A nanobody against a Terrabacteria cupin domain-containing protein

The nanobody covers a surface of this cupin built from a short helix, several strands and their neighbouring loops.

Target: MFPVGNPNVAYEKYFTGRTFLAPLTSGQSMGVANVTFIDGAHTFWHIHHGTCQILVAESGSGYVQIWGQEPVELIPGVVFTVPEGVKHWHGAAPGKMMQHLSIMQSNSEVSTEWLEPVDAKFFESLRK

Starting nanobody: EVQLVESGGGLVQAGGSLRLSCVASGITYRLKHMAWYRQPPGNERDWVATIDGDDTYYADSVKGRFTVSRDNAKNTLYLQMNSLEPEDTATYYCWDADGLIWGQGTLVTVSS

Predicted starting complex, target first:
């Protein structure tokens, strides 16, 4: 339904695996993008400053995890809000693809702090 | 207020060059992670180039022809476009990947 966009080359150093990014909005106070995760691709742990992040699961199967909590499954129709300033990761489940919309505020106060990769042994343990 | 303003677009013959500028105003952030996108007439917005810190990245269609650079003292992002082809005709937008902010765009038309 939404465009897949371009290979997310610039973000490769902050993600495990291959992803695609399609910014969907322009010139507004909210940024919306479609993100496609291939074959278990997922972000490193990170924090969004100045905004929450709303994830709208669109297709496939994946997870979002807030640091210190159990992962929450992202399947089509799930909407999950990561509060501002909260360390988290998200992406496709092992061996799966996943697409979600990412919705965040768009302004000069917003930034992303990229942290460590998700532990590979832990990530693989999420395989069903 | 528009926080990112592109300029430098115009009409150019195939094989020619243009340099686009994107000036950030209202400056409470650094131009650390910035990108250029372009939207050809009647088409989706396509990624062109990214600068993240000292690293630069390019779409395959522009590698070797386009160069992205930054002047932090002037809060300005540049896109040097050489060896332009008619397929490069588009509205070019700068994007602040940290703040998720778009510029208003500048039109580049490459005639054969």
């Amino acid at each position: 339904m939404f465009p897949v966009g371009n290979p997310n080359v610039a973000y490769e150093k902050y993600f495990t695996g291959r992803t695609f990014l399609a910014p969907l909005t322009s010139g507004q106070s909210m940024g919306v993008a479609n993100v496609t995760f291939i074959d278990g691709a997922h972000t490193f742990w990170h924090i969004h400053h100045g905004t929450c992040q709303i994830l709208v699961a669109e297709s496939g199967s994946g997870y979002v995890q807030i640091w210190g909590q159990e992962p929450v499954e992202l399947i089509p129709g799930v909407v999950f809000t990561v509060p501002e300033g909260v360390k988290h990761w998200h992406g496709a489940a092992p061996g799966k693809m996943m697409q979600h919309l990412s919705i965040m505020q768009s302004n000069s106060e917003v930034s992303t702090e990229w942290l460590e990769p998700v532990d590979a042994k832990f990530f693989e343990s999420l395989r069903k | 207020e528009v926080q990112l303003v592109e300029s430098g677009g115009g009409l150019v013959q195939a094989g020619g060059s243009l340099r686009l500028s994107c000036v950030a105003s209202g400056i409470t952030y650094r131009l650390k992670h910035m990108a250029w996108y372009r939207q050809p007439p009647g088409n989706e917005r396509d990624w062109v180039a990214t600068i993240d810190g000292d690293d630069t990245y390019y779409a395959d269609s522009v590698k070797g022809r386009f160069t992205v650079s930054r002047d932090n003292a002037k809060n300005t992002l540049y896109l040097q476009m050489n060896s332009l082809e008619p397929e490069d005709t588009a509205t070019y937008y700068c994007w602040d990947a940290d703040g998720l902010i778009w510029g208003q765009g500048t039109l580049v038309t490459v005639s054969s």

The target's helix presents Val9, Ala10 and Tyr11, with Lys13 and Tyr14 just beyond it. Leu21 and Pro23 form a nonpolar patch on a strand, and the loop from Ser106 to Val110 offers hydrogen-bonding groups. Numbering is sequential along each chain and follows no antibody scheme. All structures and binding outcomes here are computed from modelled interfaces, not measured.

Each mutant is built on and compared with the reference, the best design so far. Changed residues are always the nanobody's, and the partners they touch are the target's.

1. Tyrosine goes in place of Asp55, which forms a salt bridge with Lys13, and threonine in place of Trp95, which rests on Leu21. Predicted affinity decreases sharply, and no reliable pose emerges. Losing either the charge pair or the large aromatic surface could be responsible.

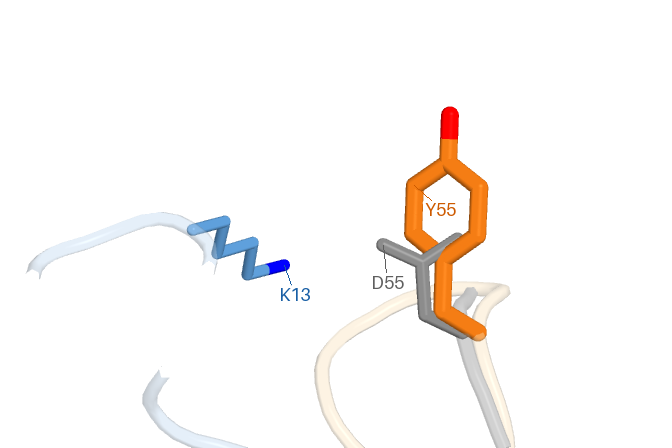
Tyrosine (orange, new) in place of Asp55 (gray, old), overlaid on the reference pose beside target Lys13 (blue). Here and below, any dashes link polar atoms that lie close in one sampled model; a bond that most other predictions lack is treated as absent in the text.

2. In CDR1, leucine stands in place of Tyr29 and arginine in place of Lys32; neither original residue has a steady partner. The mutant is a better predicted binder and becomes the reference. Arg32 hydrogen-bonds to the backbone of Ser108, so arginine's reach may help, although the two changes are not separated.

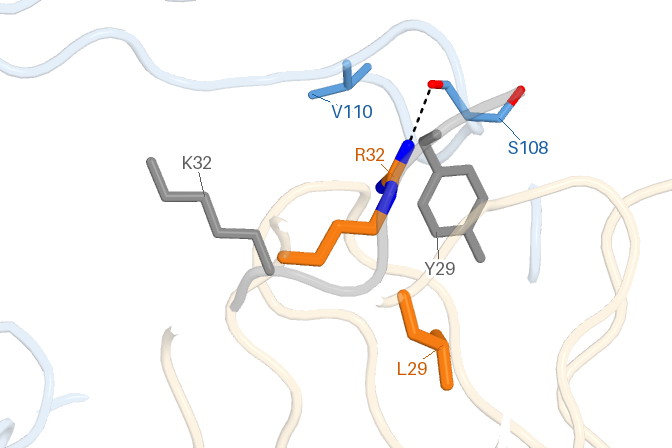
Arginine in place of Lys32 and leucine in place of Tyr29, with target Ser108 and Val110.

3. This mutant has serine in place of Ile27, isoleucine in place of Trp95, phenylalanine in place of Gly99 and leucine in place of Ile101. Trp95 covers Leu21 and Pro23, while the others meet the stretch from Ser106 to Ser108. It underperforms badly in silico and cannot be placed with confidence, leaving the cause open.

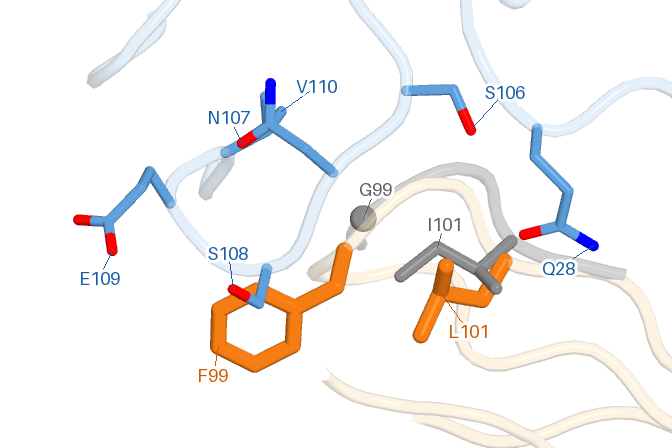
Phenylalanine in place of Gly99 and leucine in place of Ile101, overlaid on the reference pose with target Gln28 and Ser106 to Val110.

4. Isoleucine goes in place of Thr50, which touches Ala10, and leucine in place of Gly99, whose backbone hydrogen-bonds to Ser106 and Asn107. The result is a far poorer predicted binder. Ile50 adds contact with Val9 and Leu99 reaches Val110, but the pose shifts and hydrogen bonds to target Asn6, Asn107 and Ser108 disappear. These losses may outweigh the added packing.

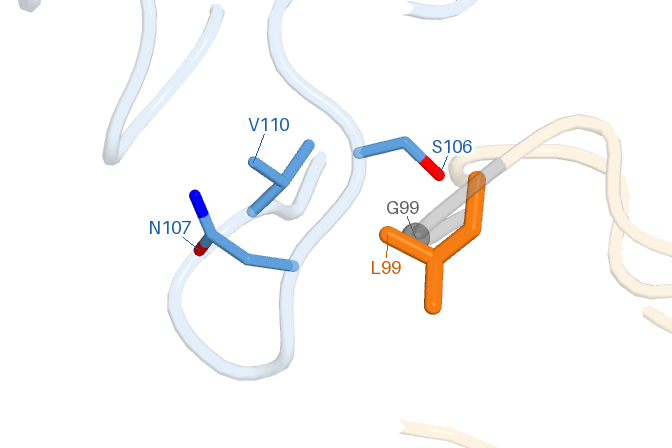
Leucine in place of Gly99, with target Ser106, Asn107 and Val110.

5. The changes are phenylalanine in place of Ile27, proline in place of Thr50, glutamate in place of Asp52 and leucine in place of Asp55. Ile27 touches Ser108, Thr50 touches Ala10, and both aspartates pair with Lys13. Predicted affinity decreases steeply, with no dependable pose. Disturbed charge pairing or a backbone strained by proline could explain it.

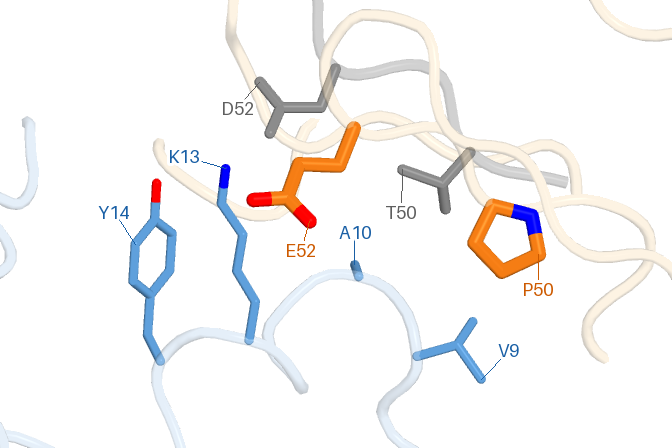
Glutamate in place of Asp52 and proline in place of Thr50, with target Val9, Ala10, Lys13 and Tyr14.

6. Asparagine in place of Leu31 accompanies isoleucine in place of His33, serine in place of Tyr57 and leucine in place of Gly99. Leu31 has no steady partner, His33 touches Tyr11, Tyr57 covers Val9 and Ala10, and Gly99 bonds to Ser106 and Asn107. Predicted affinity is essentially unchanged, and the reference stays. Ile33 spans Ala10, Tyr11 and Tyr14 and Leu99 reaches Val110, while Ser57 loses the helix, so gains and losses may cancel.

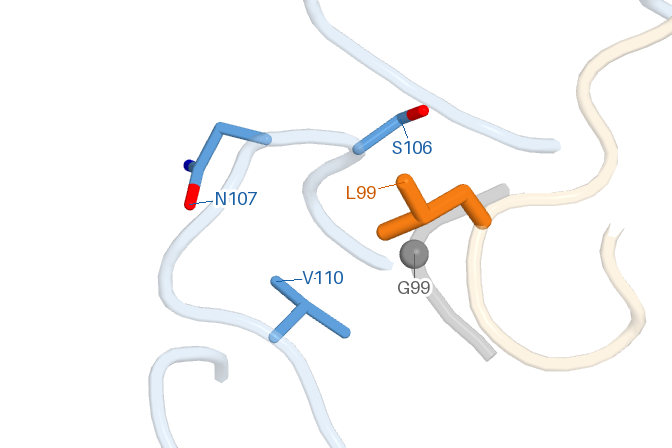
Leucine in place of Gly99, beside target Ser106, Asn107 and Val110.

7. Isoleucine in place of Thr50 comes with proline in place of Ala97; the old residues touch Ala10 and Tyr11, respectively. In silico the pair underperforms by a wide margin, and there is no trustworthy pose to show why.

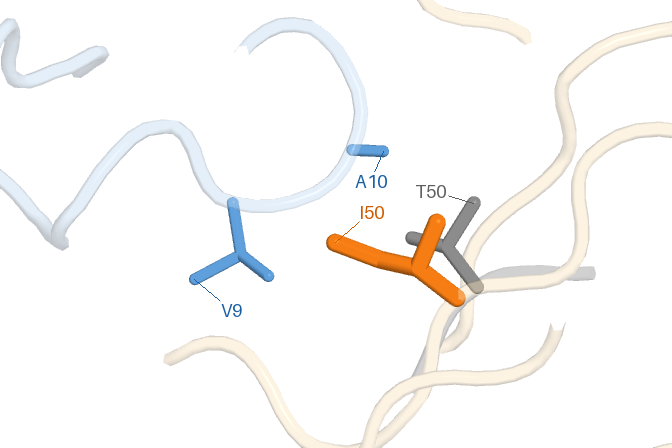
Isoleucine in place of Thr50, with target Val9 and Ala10.

8. Glutamate goes in place of Asp55, a partner of Lys13, and threonine in place of Leu100, which lies against Gly31, Met104 and Ser106. This is a much poorer predicted binder. Glu55 keeps the salt bridge, whereas Thr100 trades the packing for another hydrogen bond to Ser106. Lost nonpolar contact is the likelier cause.

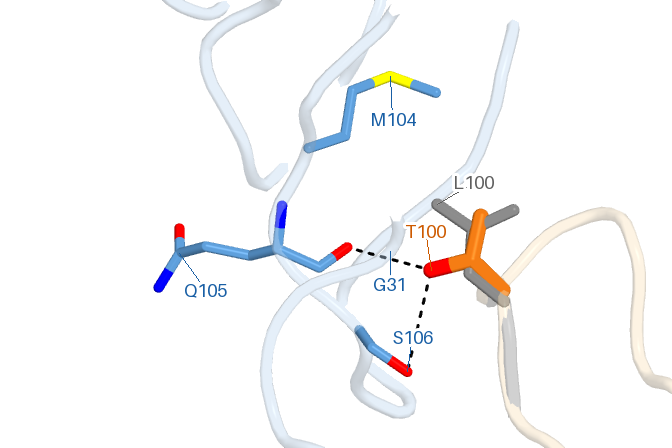
Threonine in place of Leu100, with target Gly31, Met104 and Ser106.

9. The mutant carries tryptophan in place of Gly26, isoleucine in place of His33, valine in place of Thr50 and leucine in place of Asp52. In order, the originals graze Ser108, touch Tyr11, touch Ala10 and pair with Lys13. Predicted affinity decreases greatly, and the pose is uncertain. Removing a carboxylate beside the lysine is one plausible cost.

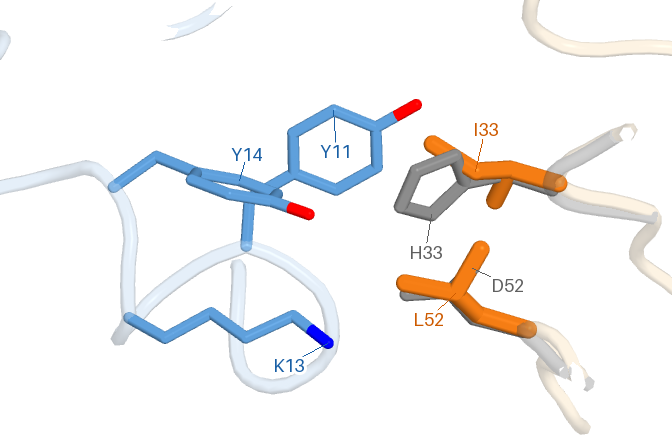
Isoleucine in place of His33 and leucine in place of Asp52, overlaid on the reference pose with target Tyr11, Lys13 and Tyr14.

10. Glutamine in place of Gly26, serine in place of Ile27 and glutamate in place of Arg32 alter three neighbours of target Ser108. Aspartate also goes in place of Tyr57, which covers Val9 and Ala10. The mutant underperforms severely in silico, without a reliable pose. Charge reversal at position 32 may contribute.

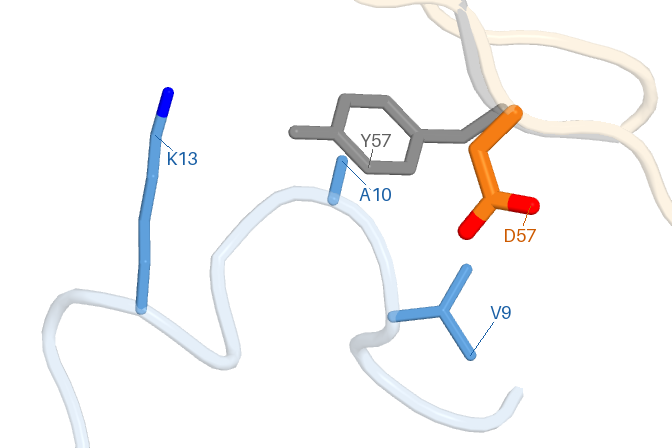
Aspartate in place of Tyr57, overlaid on the reference pose with target Val9, Ala10 and Lys13.

11. Glycine stands in place of Arg32, isoleucine in place of Tyr57, and leucine in place of both Gly99 and Ile101. Tyr57 meets the helix, and the others meet the stretch from Ser106 to Ser108. A far poorer predicted binder results, with a placement too uncertain to single out any change.

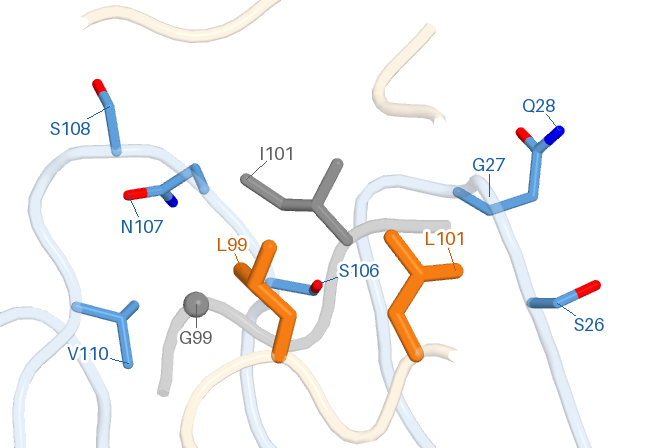
Leucine in place of Gly99 and Ile101, with target Ser26 to Gln28 and Ser106 to Ser108.

12. Asparagine goes in place of Leu31, which lacks a steady partner, and leucine in place of Gly99, which bonds to Ser106 and Asn107. Predicted affinity decreases sharply, and no convincing pose forms. Mutant 6 holds level with these same changes, suggesting that its Ile33, Ser57 or both compensate.

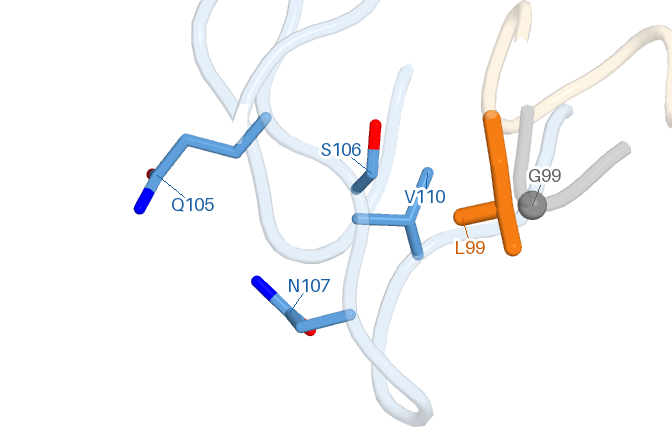
Leucine in place of Gly99, with target Gln105, Ser106, Asn107 and Val110.

13. Serine in place of Thr28 joins isoleucine in place of Thr50, proline in place of Ala97 and leucine in place of Gly99. Thr28 has no steady partner, Thr50 and Ala97 touch the helix, and Gly99 bonds to Ser106 and Asn107. The mutant outperforms the reference in silico and replaces it. In a shifted pose, Ile50 meets Val9, Pro97 lies against Ala10 and Tyr11 with a backbone hydrogen bond to Tyr11, and Leu99 covers Ser106, Asn107 and Val110. Because subsets fare badly in mutants 4 and 7, the changes probably cooperate, perhaps with proline shaping CDR3 for the new pose.

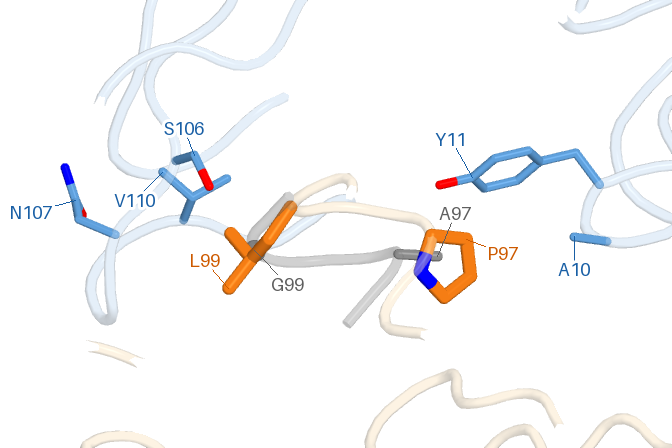
Leucine in place of Gly99 and proline in place of Ala97, with target Ala10, Tyr11, Ser106, Asn107 and Val110.

14. The changes are leucine in place of His33, threonine in place of Ile50, alanine in place of Pro97 and glycine in place of Leu99. The first three originals contact the helix, and Leu99 covers Ser106, Asn107 and Val110. Predicted affinity decreases. The pose shifts and some earlier contacts return, but Ala97 only grazes Tyr11 and nanobody Asp98 loses its hydrogen bonds to that residue. A looser hold on the helix is a possible reason.

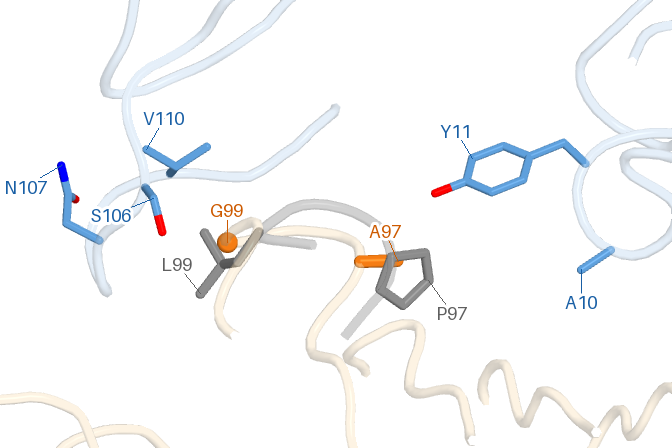
Glycine in place of Leu99 and alanine in place of Pro97, with target Ala10, Tyr11, Ser106, Asn107 and Val110.

15. Isoleucine goes in place of His33, which touches Tyr11 and hydrogen-bonds to the Ala10 backbone, and serine in place of Tyr57, which now leans on and hydrogen-bonds to Lys13. This better predicted binder becomes the reference. Ile33 contacts Tyr11 and Tyr14, while Ser57 has no steady partner. A nonpolar side chain plausibly suits the two rings, though either change could supply the gain.

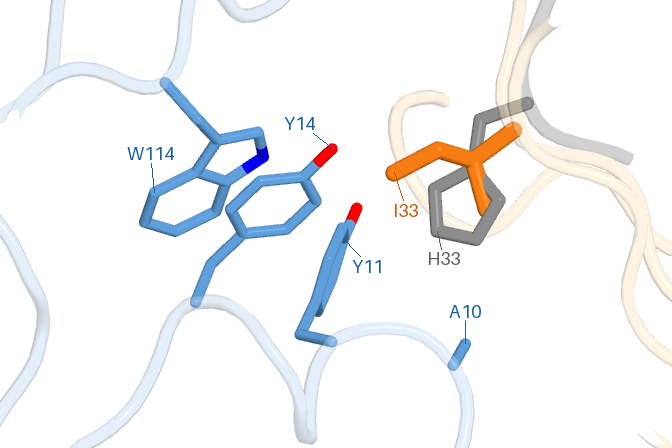
Isoleucine in place of His33, with target Ala10, Tyr11, Tyr14 and Trp114.

16. Methionine stands in place of Ile27, which touches Ser108, and serine in place of Ile101, which brushes Ser26, Gly27 and Ser106. The mutant underperforms in silico. Both new residues keep the same partners, so the contacts do not explain the decline.

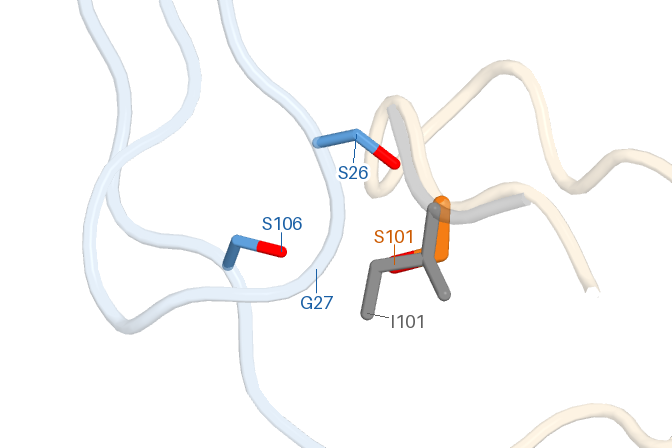
Serine in place of Ile101, with target Ser26, Gly27 and Ser106.

The best design is mutant 15, which carries forward the changes of mutants 2 and 13. It is a far better predicted binder than the starting nanobody, with a confidently modelled interface.

Final nanobody: EVQLVESGGGLVQAGGSLRLSCVASGISLRLRIMAWYRQPPGNERDWVAIIDGDDTSYADSVKGRFTVSRDNAKNTLYLQMNSLEPEDTATYYCWDPDLLIWGQGTLVTVSS

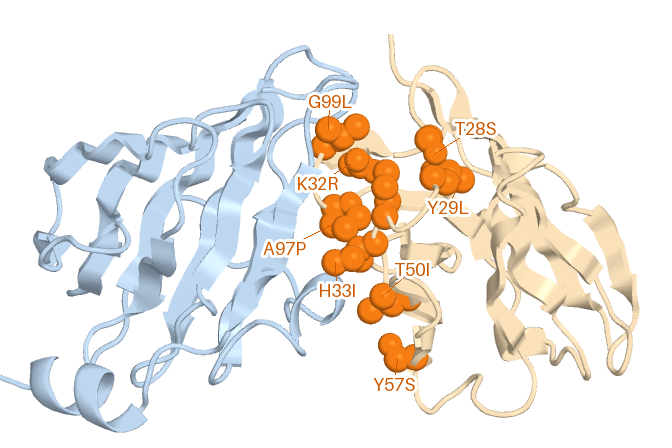
The final complex, with the target pale blue, the nanobody pale orange and side chains that differ from the start as orange spheres.

Against this target, the predictions favor nonpolar side chains around the helix: nanobody Ile33 against Tyr11 and Tyr14, Ile50 against Val9 and Ala10, and Pro97 against Ala10 and Tyr11. Ile50, Pro97 and Leu99, which lies on the target's Ser106 loop, are favored as a set. Polar contacts complete the fit, with nanobody Asp52 and Asp55 pairing with Lys13, Asp98 bonding to Tyr11 and Thr112, and Arg32 reaching the Val110 backbone.

The predictions also favor keeping large nonpolar residues at nanobody Trp95, over Leu21 and Pro23, and Leu100, over the strand from Gly31 to Ala33. They argue against shrinking these two, removing the acidic partners of Lys13, giving up Arg32 or installing only part of the cooperating set, although each caution rests on mutants with more than one change.